Design review: a three-helix minibinder against a bacterial RNA-binding protein

The target is a bacterial RNA-binding protein, possibly one domain of a longer chain.

Target sequence: MENKVTFKINGEHIELLALLKALGIAQTGGHAKMIVDSEEVTRNGITEHRRRAKCIKGDLICVGDQKIQLK

Starting design: SSQEEENERAREDLIEVIGDLEELLREVRVTNSRRKLRRIRNFVNFAERYARVFIRRYGRRLHGRLLRRFIRLVRIVKRIAERKLRQ

Here is the predicted structure of the unmutated complex.
Amino acid sequence: MENKVTFKINGEHIELLALLKALGIAQTGGHAKMIVDSEEVTRNGITEHRRRAKCIKGDLICVGDQKIQLK
Amino acid sequence: SSQEEENERAREDLIEVIGDLEELLREVRVTNSRRKLRRIRNFVNFAERYARVFIRRYGRRLHGRLLRRFIRLVRIVKRIAERKLRQ
């Protein structure tokens, strides 16, 4: 079952933690930090360890089975 | 030092997620919402992975009492959430 969504960025970038909260993947800041620190987030196929990574248009973010295409 | 700053950040992060788990424990006991129960199960699944990464990175002894409390809370919340989802 495909689990991919598109997220439109309002500016030049969105910080990874903010993205996770905006999508409802994380309910709190602590939750978002825990998800990143669990090493379950990739950005363009590479594990993203930085909580405040600046994600930009064109990035593909994966959180477990969830795919998020940034526009 | 950079290592001391990283260790203190790890402590602060652990305290924060323990707080989140304590709130989820209260919620998981009272909710019958399958949507909320699935969100809680998802949280605790990430929490289990987080604990494994924490142990790999810092060992079991860094903030050991907090780590044990975290793991205990994860197990309790997970057990309740999964039991309710099977009902």

Every structure and every outcome described here was computed by a structure prediction model; no binding was measured in the laboratory.

The first design carried two mutations in helix 2 of the binder, F46Y and R56S. In the starting design, F46 lay against the target's I35, E40 and V63, while R56 formed a salt bridge with the target's E39. This variant was predicted to bind the target less tightly than the starting design, which stayed the best design so far. The model no longer placed either new side chain with confidence. Tyrosine brings a polar hydroxyl to a partly greasy patch, and serine cannot carry the charge of arginine; either change may have contributed.

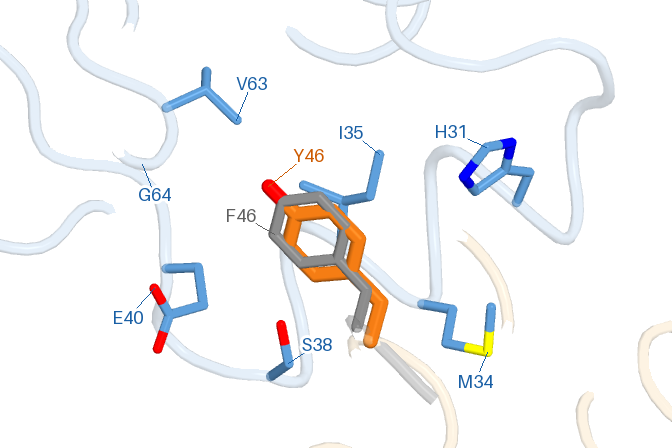
Close-up of F46Y near the target's I35, E40 and V63, with the old side chain in gray, the new one in orange and the target's residues in blue. Here and below, any dashes link polar atoms that lie close in one sampled model; the text follows the consensus of the predictions, so the two can differ.

The next design paired N42R with F46A, both in helix 2. N42 had no lasting contact with the target, and F46 was still the phenylalanine resting on I35, E40 and V63. Compared with the best design so far, N42R and F46A together produced tighter predicted binding, and the pair was carried forward. R42 only grazed the target's H31, and A46 made slight contacts with H31, I35 and S38. Meanwhile the binder's F70, in helix 3, gained a contact with the target's M34. The smaller alanine may have let the helices settle closer, though the two mutations cannot be separated here.

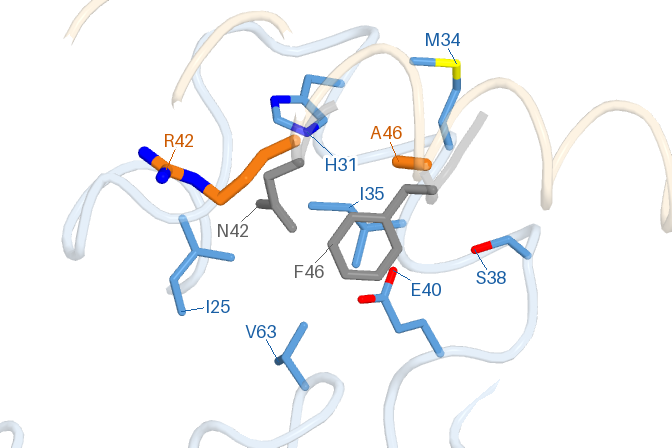
Close-up of F46A and N42R near the target's H31, I35 and S38.

E16A and R49S came next. E16, in helix 1, hydrogen-bonded to the backbone of the target's G30, lay against that glycine and formed a salt bridge with the target's K33. R49, in helix 2, formed a salt bridge with the target's E40. Modelled in complex with the target, this variant was seemingly a much weaker binder, and it was dropped. Neither new residue had a trustworthy placement. Both mutations removed a charge that had faced an opposite charge on the target, which probably accounts for much of the loss, but the share of each is unknown.

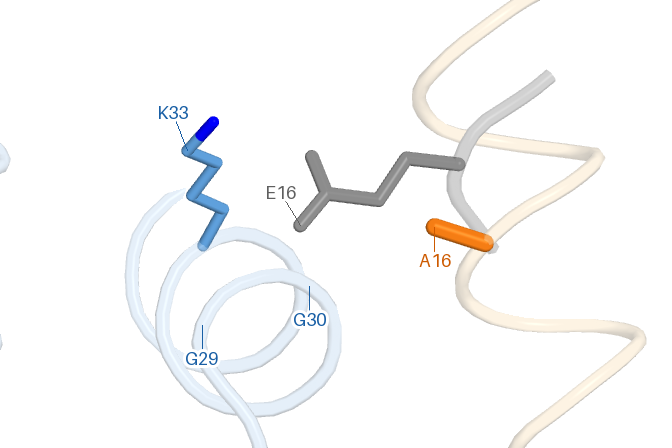
Close-up of E16A near the target's G30 and K33.

The following design combined R39K in helix 2 with V77I in helix 3. R39 touched the target through its backbone, which hydrogen-bonded to the target's Q27; V77 did not reach the target. Against the best design so far, R39K and V77I likely tied on binding, and the best design was left unchanged. K39 kept the same backbone hydrogen bond, and I77 still touched nothing. E16 lost its packing against G30, with no visible cost. Both swaps were conservative in charge and polarity, which fits the tie.

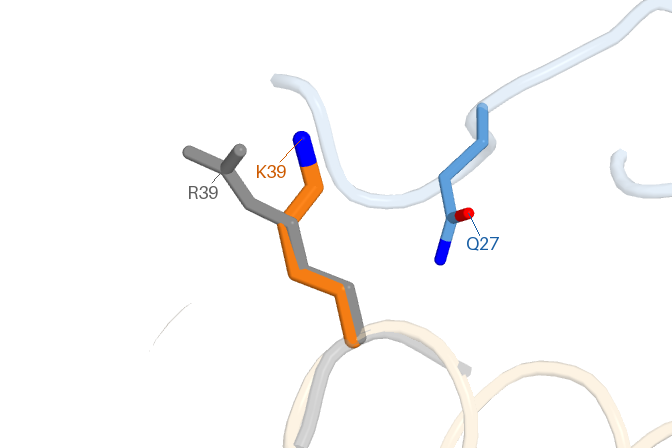
Close-up of R39K near the target's Q27.

E16K and F70V were then tried together. E16 held the contacts with G30 and K33 described above, and F70 lay against the target's M34. This variant was predicted to bind the target far less tightly than the best design so far, and it was not kept. K16 made only a glancing contact with G30, and V70 lost touch with M34. Nearby in helix 1, V17 came away from G30, and D20 lost its hydrogen bond to and packing against the target's T28. Lysine puts a positive charge where the target already has K33, so repulsion is a likely part of the cause; the smaller valine may be another.

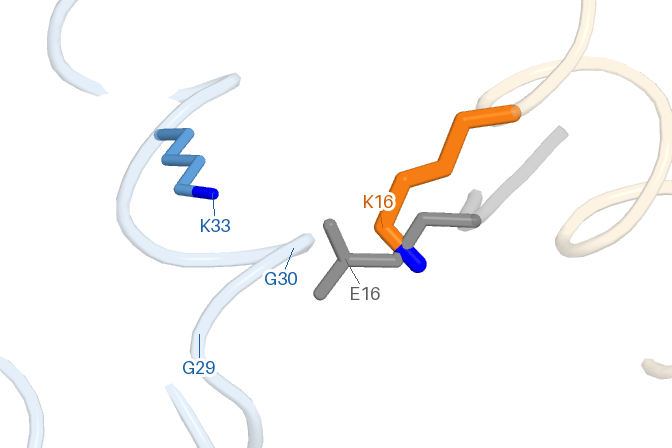
Close-up of E16K near the target's G30 and K33.

R9E in helix 1 and F43L in helix 2 made up the next design. R9 sat near the target's R51, two positive charges close together, while F43 lay against the target's H31 and M34. Compared with the best design so far, R9E and F43L produced much looser predicted binding, so neither was carried forward. The model gave no reliable position for either residue. On charge alone, glutamate should suit R51 better than arginine does, so the loss of the aromatic ring at 43 is the easier suspect, though not an isolated one.

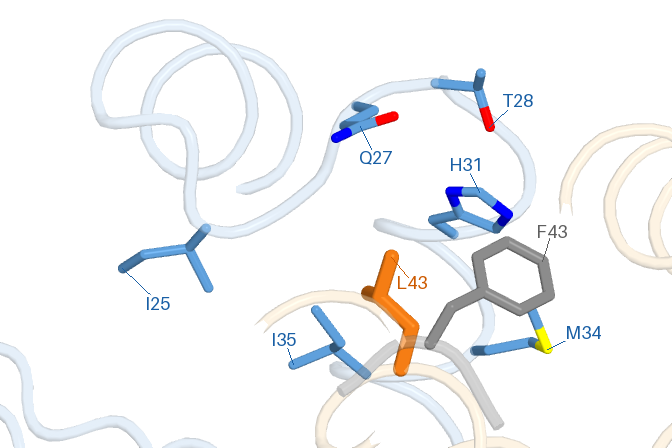
Close-up of F43L near the target's H31 and M34.

Y50I and V53T, one helical turn apart in helix 2, were changed together. Y50 touched the target's M34 and D37, and V53 touched S38 and E39. Modelled in complex with the target, this variant was seemingly a far weaker binder, and the best design stood. Confidence in the placement was lost at both positions. Isoleucine lacks the ring and hydroxyl of tyrosine, and threonine is more polar than valine; the result does not say which mattered more.

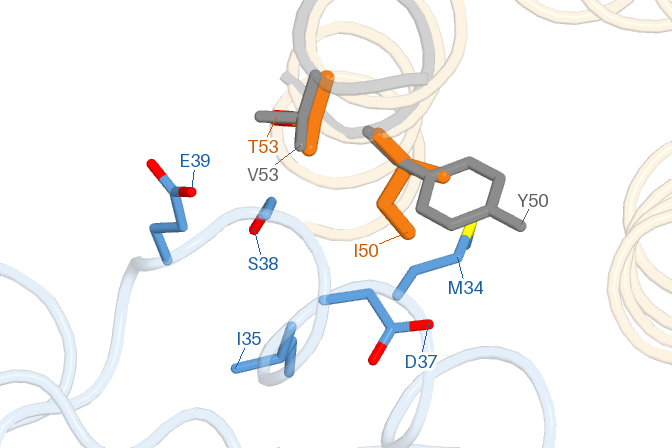
Close-up of Y50I and V53T, laid onto the earlier design's pose, near the target's M34, D37, S38 and E39.

The next pair was D13E in helix 1 and A47Y in helix 2. D13 formed a salt bridge with the target's R51 while sitting near the like-charged D37, and A47 lay against the target's M34. Against the best design so far, D13E and A47Y likely lost on binding by a wide margin, and the design was set aside. Neither residue could be placed confidently. D13E keeps the negative charge, whereas A47Y puts a bulky ring where a methyl group had been, so crowding at 47 is a reasonable guess.

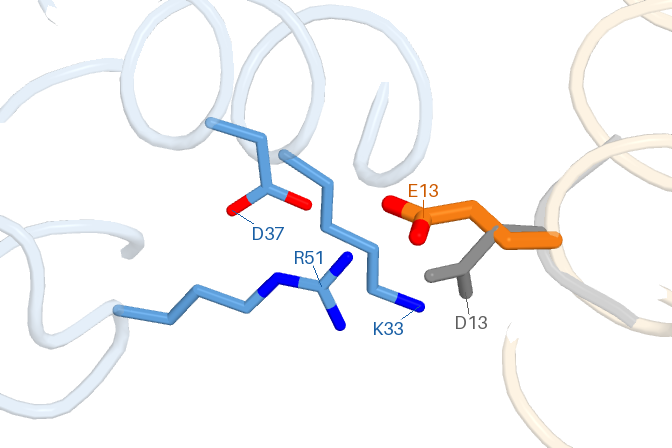
Close-up of D13E, laid onto the earlier design's pose, near the target's D37 and R51.

V30T in helix 1 and R39N in helix 2 followed. V30 had no contact with the target, and R39 still met Q27 through its backbone. This variant was predicted to bind the target more tightly than the best design so far, and it took over that place. The contacts do not explain why: T30 touched nothing on the target, and N39 made the same backbone hydrogen bond to Q27.

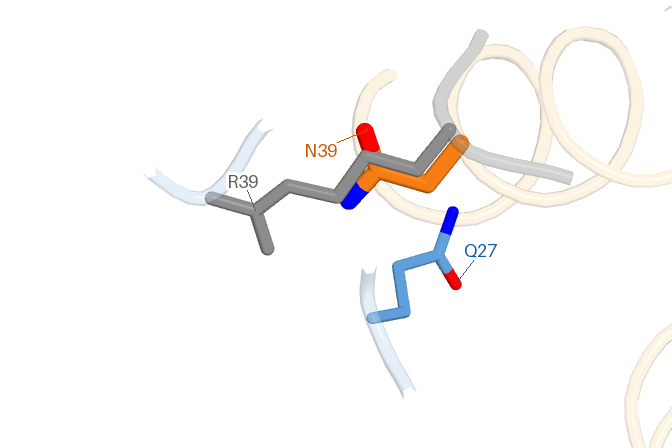
Close-up of R39N near the target's Q27.

E16I was then combined with F70M. E16 again held G30 and K33, and F70 rested on M34. Compared with the best design so far, E16I and F70M produced much looser predicted binding, and the pair was rejected. The model was unsure where either new side chain belonged. Isoleucine can neither form a salt bridge with K33 nor hydrogen-bond through its side chain, which probably hurt, though F70M changed at the same time.

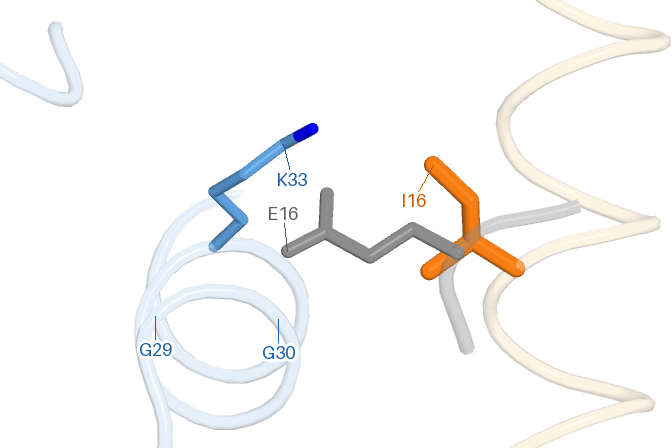
Close-up of E16I near the target's G30 and K33.

The next design held V17L in helix 1 and R42Q in helix 2. V17 lay against the target's G30 and M34, and R42 only grazed H31. Modelled in complex with the target, this variant was seemingly a weaker binder, and the best design was retained. L17 kept both of its neighbors, and Q42 gained a hydrogen bond to Q27. N39, R49 and Y50 also picked up contacts, with Q27, E40 and S38 respectively. However, E16 lost its hydrogen bond to and packing against G30, and D20 lost its packing against T28. The larger leucine may have nudged helix 1 away from G30.

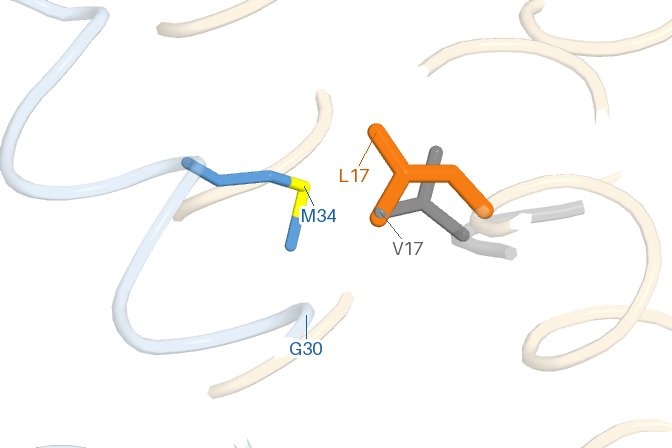
Close-up of V17L near the target's G30 and M34.

R42N, which restored the starting residue at that position in helix 2, was joined by A81V in helix 3. R42 had its slight contact with H31, and A81 did not touch the target. Against the best design so far, R42N and A81V likely won on binding, and both were carried forward. N42 still only brushed H31, and V81 touched nothing. N39 now lay against Q27 instead of hydrogen-bonding to it through its backbone. These small shifts do not account for the gain.

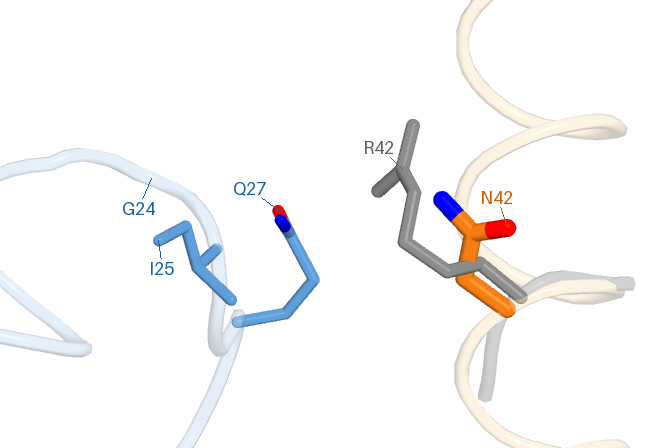
Close-up of R42N near the target's Q27.

R9I and D20Q, both in helix 1, came next. R9 sat near the like-charged R51, and D20 hydrogen-bonded to T28 and lay against it. This variant was predicted to bind the target far less tightly than the best design so far, and it was discarded. I9 made no lasting contact, and Q20 touched T28, G30 and H31 only lightly. E16 and V17 both lost their packing against G30, and F70 came off M34. Glutamine is polar but uncharged, so the charge of aspartate may matter at 20.

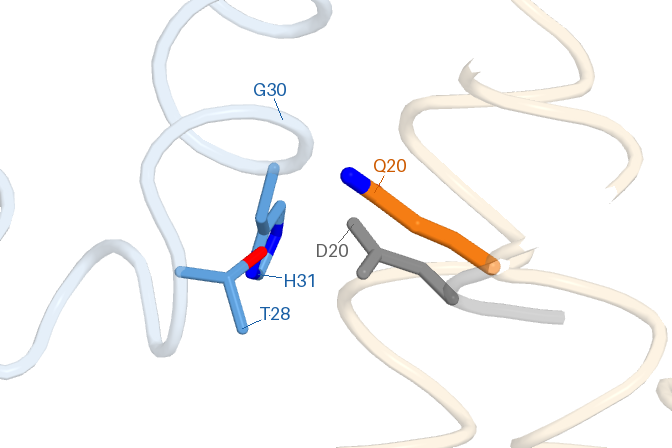
Close-up of D20Q near the target's T28, G30 and H31.

N39D was tried with R57K, both in helix 2. N39 lay against Q27, and R57 had no contact with the target. Compared with the best design so far, N39D and R57K produced equivalent predicted binding, and the best design did not change. D39 stayed against Q27, and K57 remained clear of the target. Asparagine and aspartate are close in size, which may be all that this contact requires.

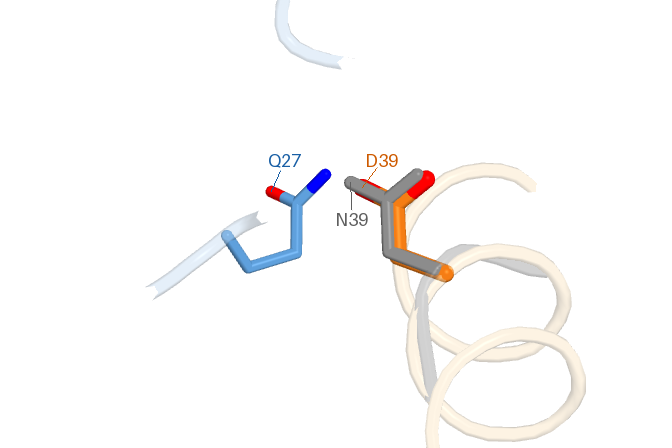
Close-up of N39D near the target's Q27.

E16D and F43A were paired next. E16 held G30 and K33, and F43 lay against H31 and M34. Modelled in complex with the target, this variant was seemingly a much weaker binder, and it went no further. Neither new residue was placed with confidence. Aspartate keeps the charge but is shorter, and alanine gives up nearly all of phenylalanine's greasy surface; both could plausibly cost binding.

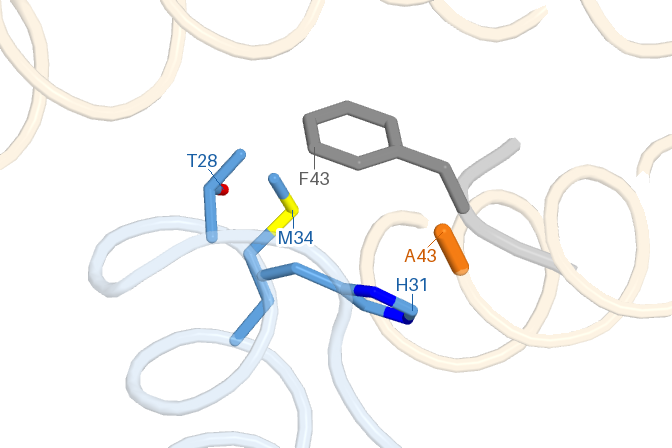
Close-up of F43A near the target's H31 and M34.

Another design joined E23K in helix 1 to R56A in helix 2. E23 did not touch the target, and R56 formed its salt bridge with E39. Against the best design so far, E23K and R56A likely tied on binding, so the best design stayed as it was. K23 made no contact, and A56 lost the one to E39. That salt bridge, probably exposed to water, seems to add little.

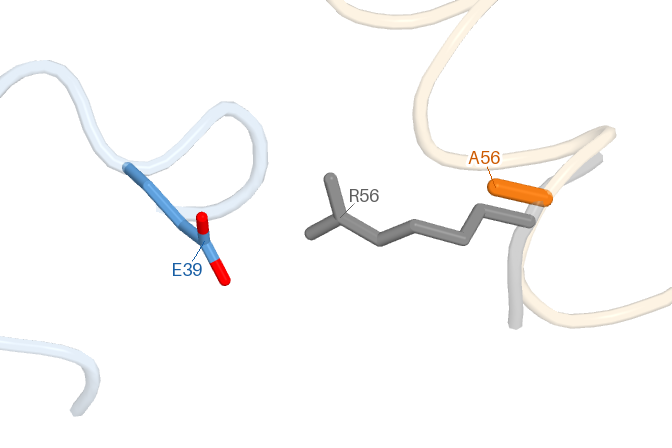
Close-up of R56A near the target's E39.

The best design overall is therefore the one that took up R42N and A81V. It differs from the starting design by V30T, R39N, F46A and A81V, is predicted to bind far more tightly, and has a confidently modelled interface.

Final design: SSQEEENERAREDLIEVIGDLEELLREVRTTNSRRKLRNIRNFVNAAERYARVFIRRYGRRLHGRLLRRFIRLVRIVKRIVERKLRQ

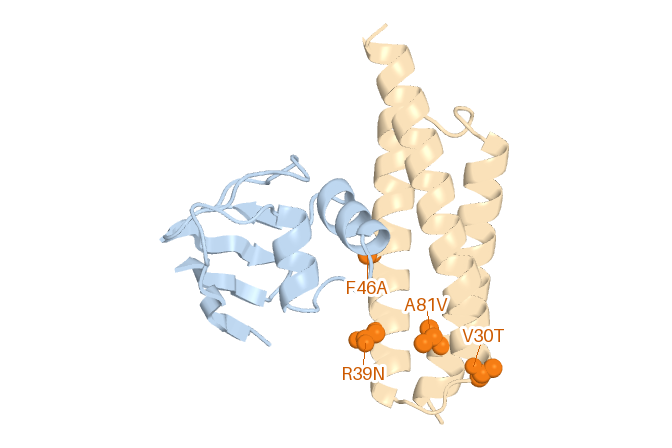
The whole final complex, with the target in pale blue, the binder in pale orange and the side chains that differ from the start as orange spheres.

For this target, the predictions favor a binder whose helix 1 presents acids and whose helix 2 presents a greasy, partly aromatic face. Position 16 has the most consistent record: alanine, lysine, isoleucine and even aspartate all came with large predicted losses, though always beside a second mutation. Glutamate, long enough and negative, looks best for G30 and K33. Keeping aspartate at 13, facing R51, and at 20, facing T28, is also favored, each on the strength of one paired test.

The target's M34 is the greasy center, touched by V17, F43, A47, Y50 and F70. The predictions favor keeping phenylalanine at 43, since leucine and alanine both appeared in much weaker designs, and keeping the small alanine at 47, tyrosine at 50, valine at 53 and phenylalanine at 70. Valine at 17 also looks preferable to leucine. At 46, alanine came with a gain and tyrosine with a loss, so a small side chain seems the safer choice there.

Other positions are more forgiving. Position 39 accepted lysine or aspartate without visible cost, and the salt bridge from 56 to E39 appears dispensable. R49, opposite E40, was changed only alongside E16, so its value remains open, as does the best residue at 9. What the predictions most warn against is removing or reversing the charge at 16, trimming the aromatic residue at 43, or crowding the helix surfaces that meet G30 and M34.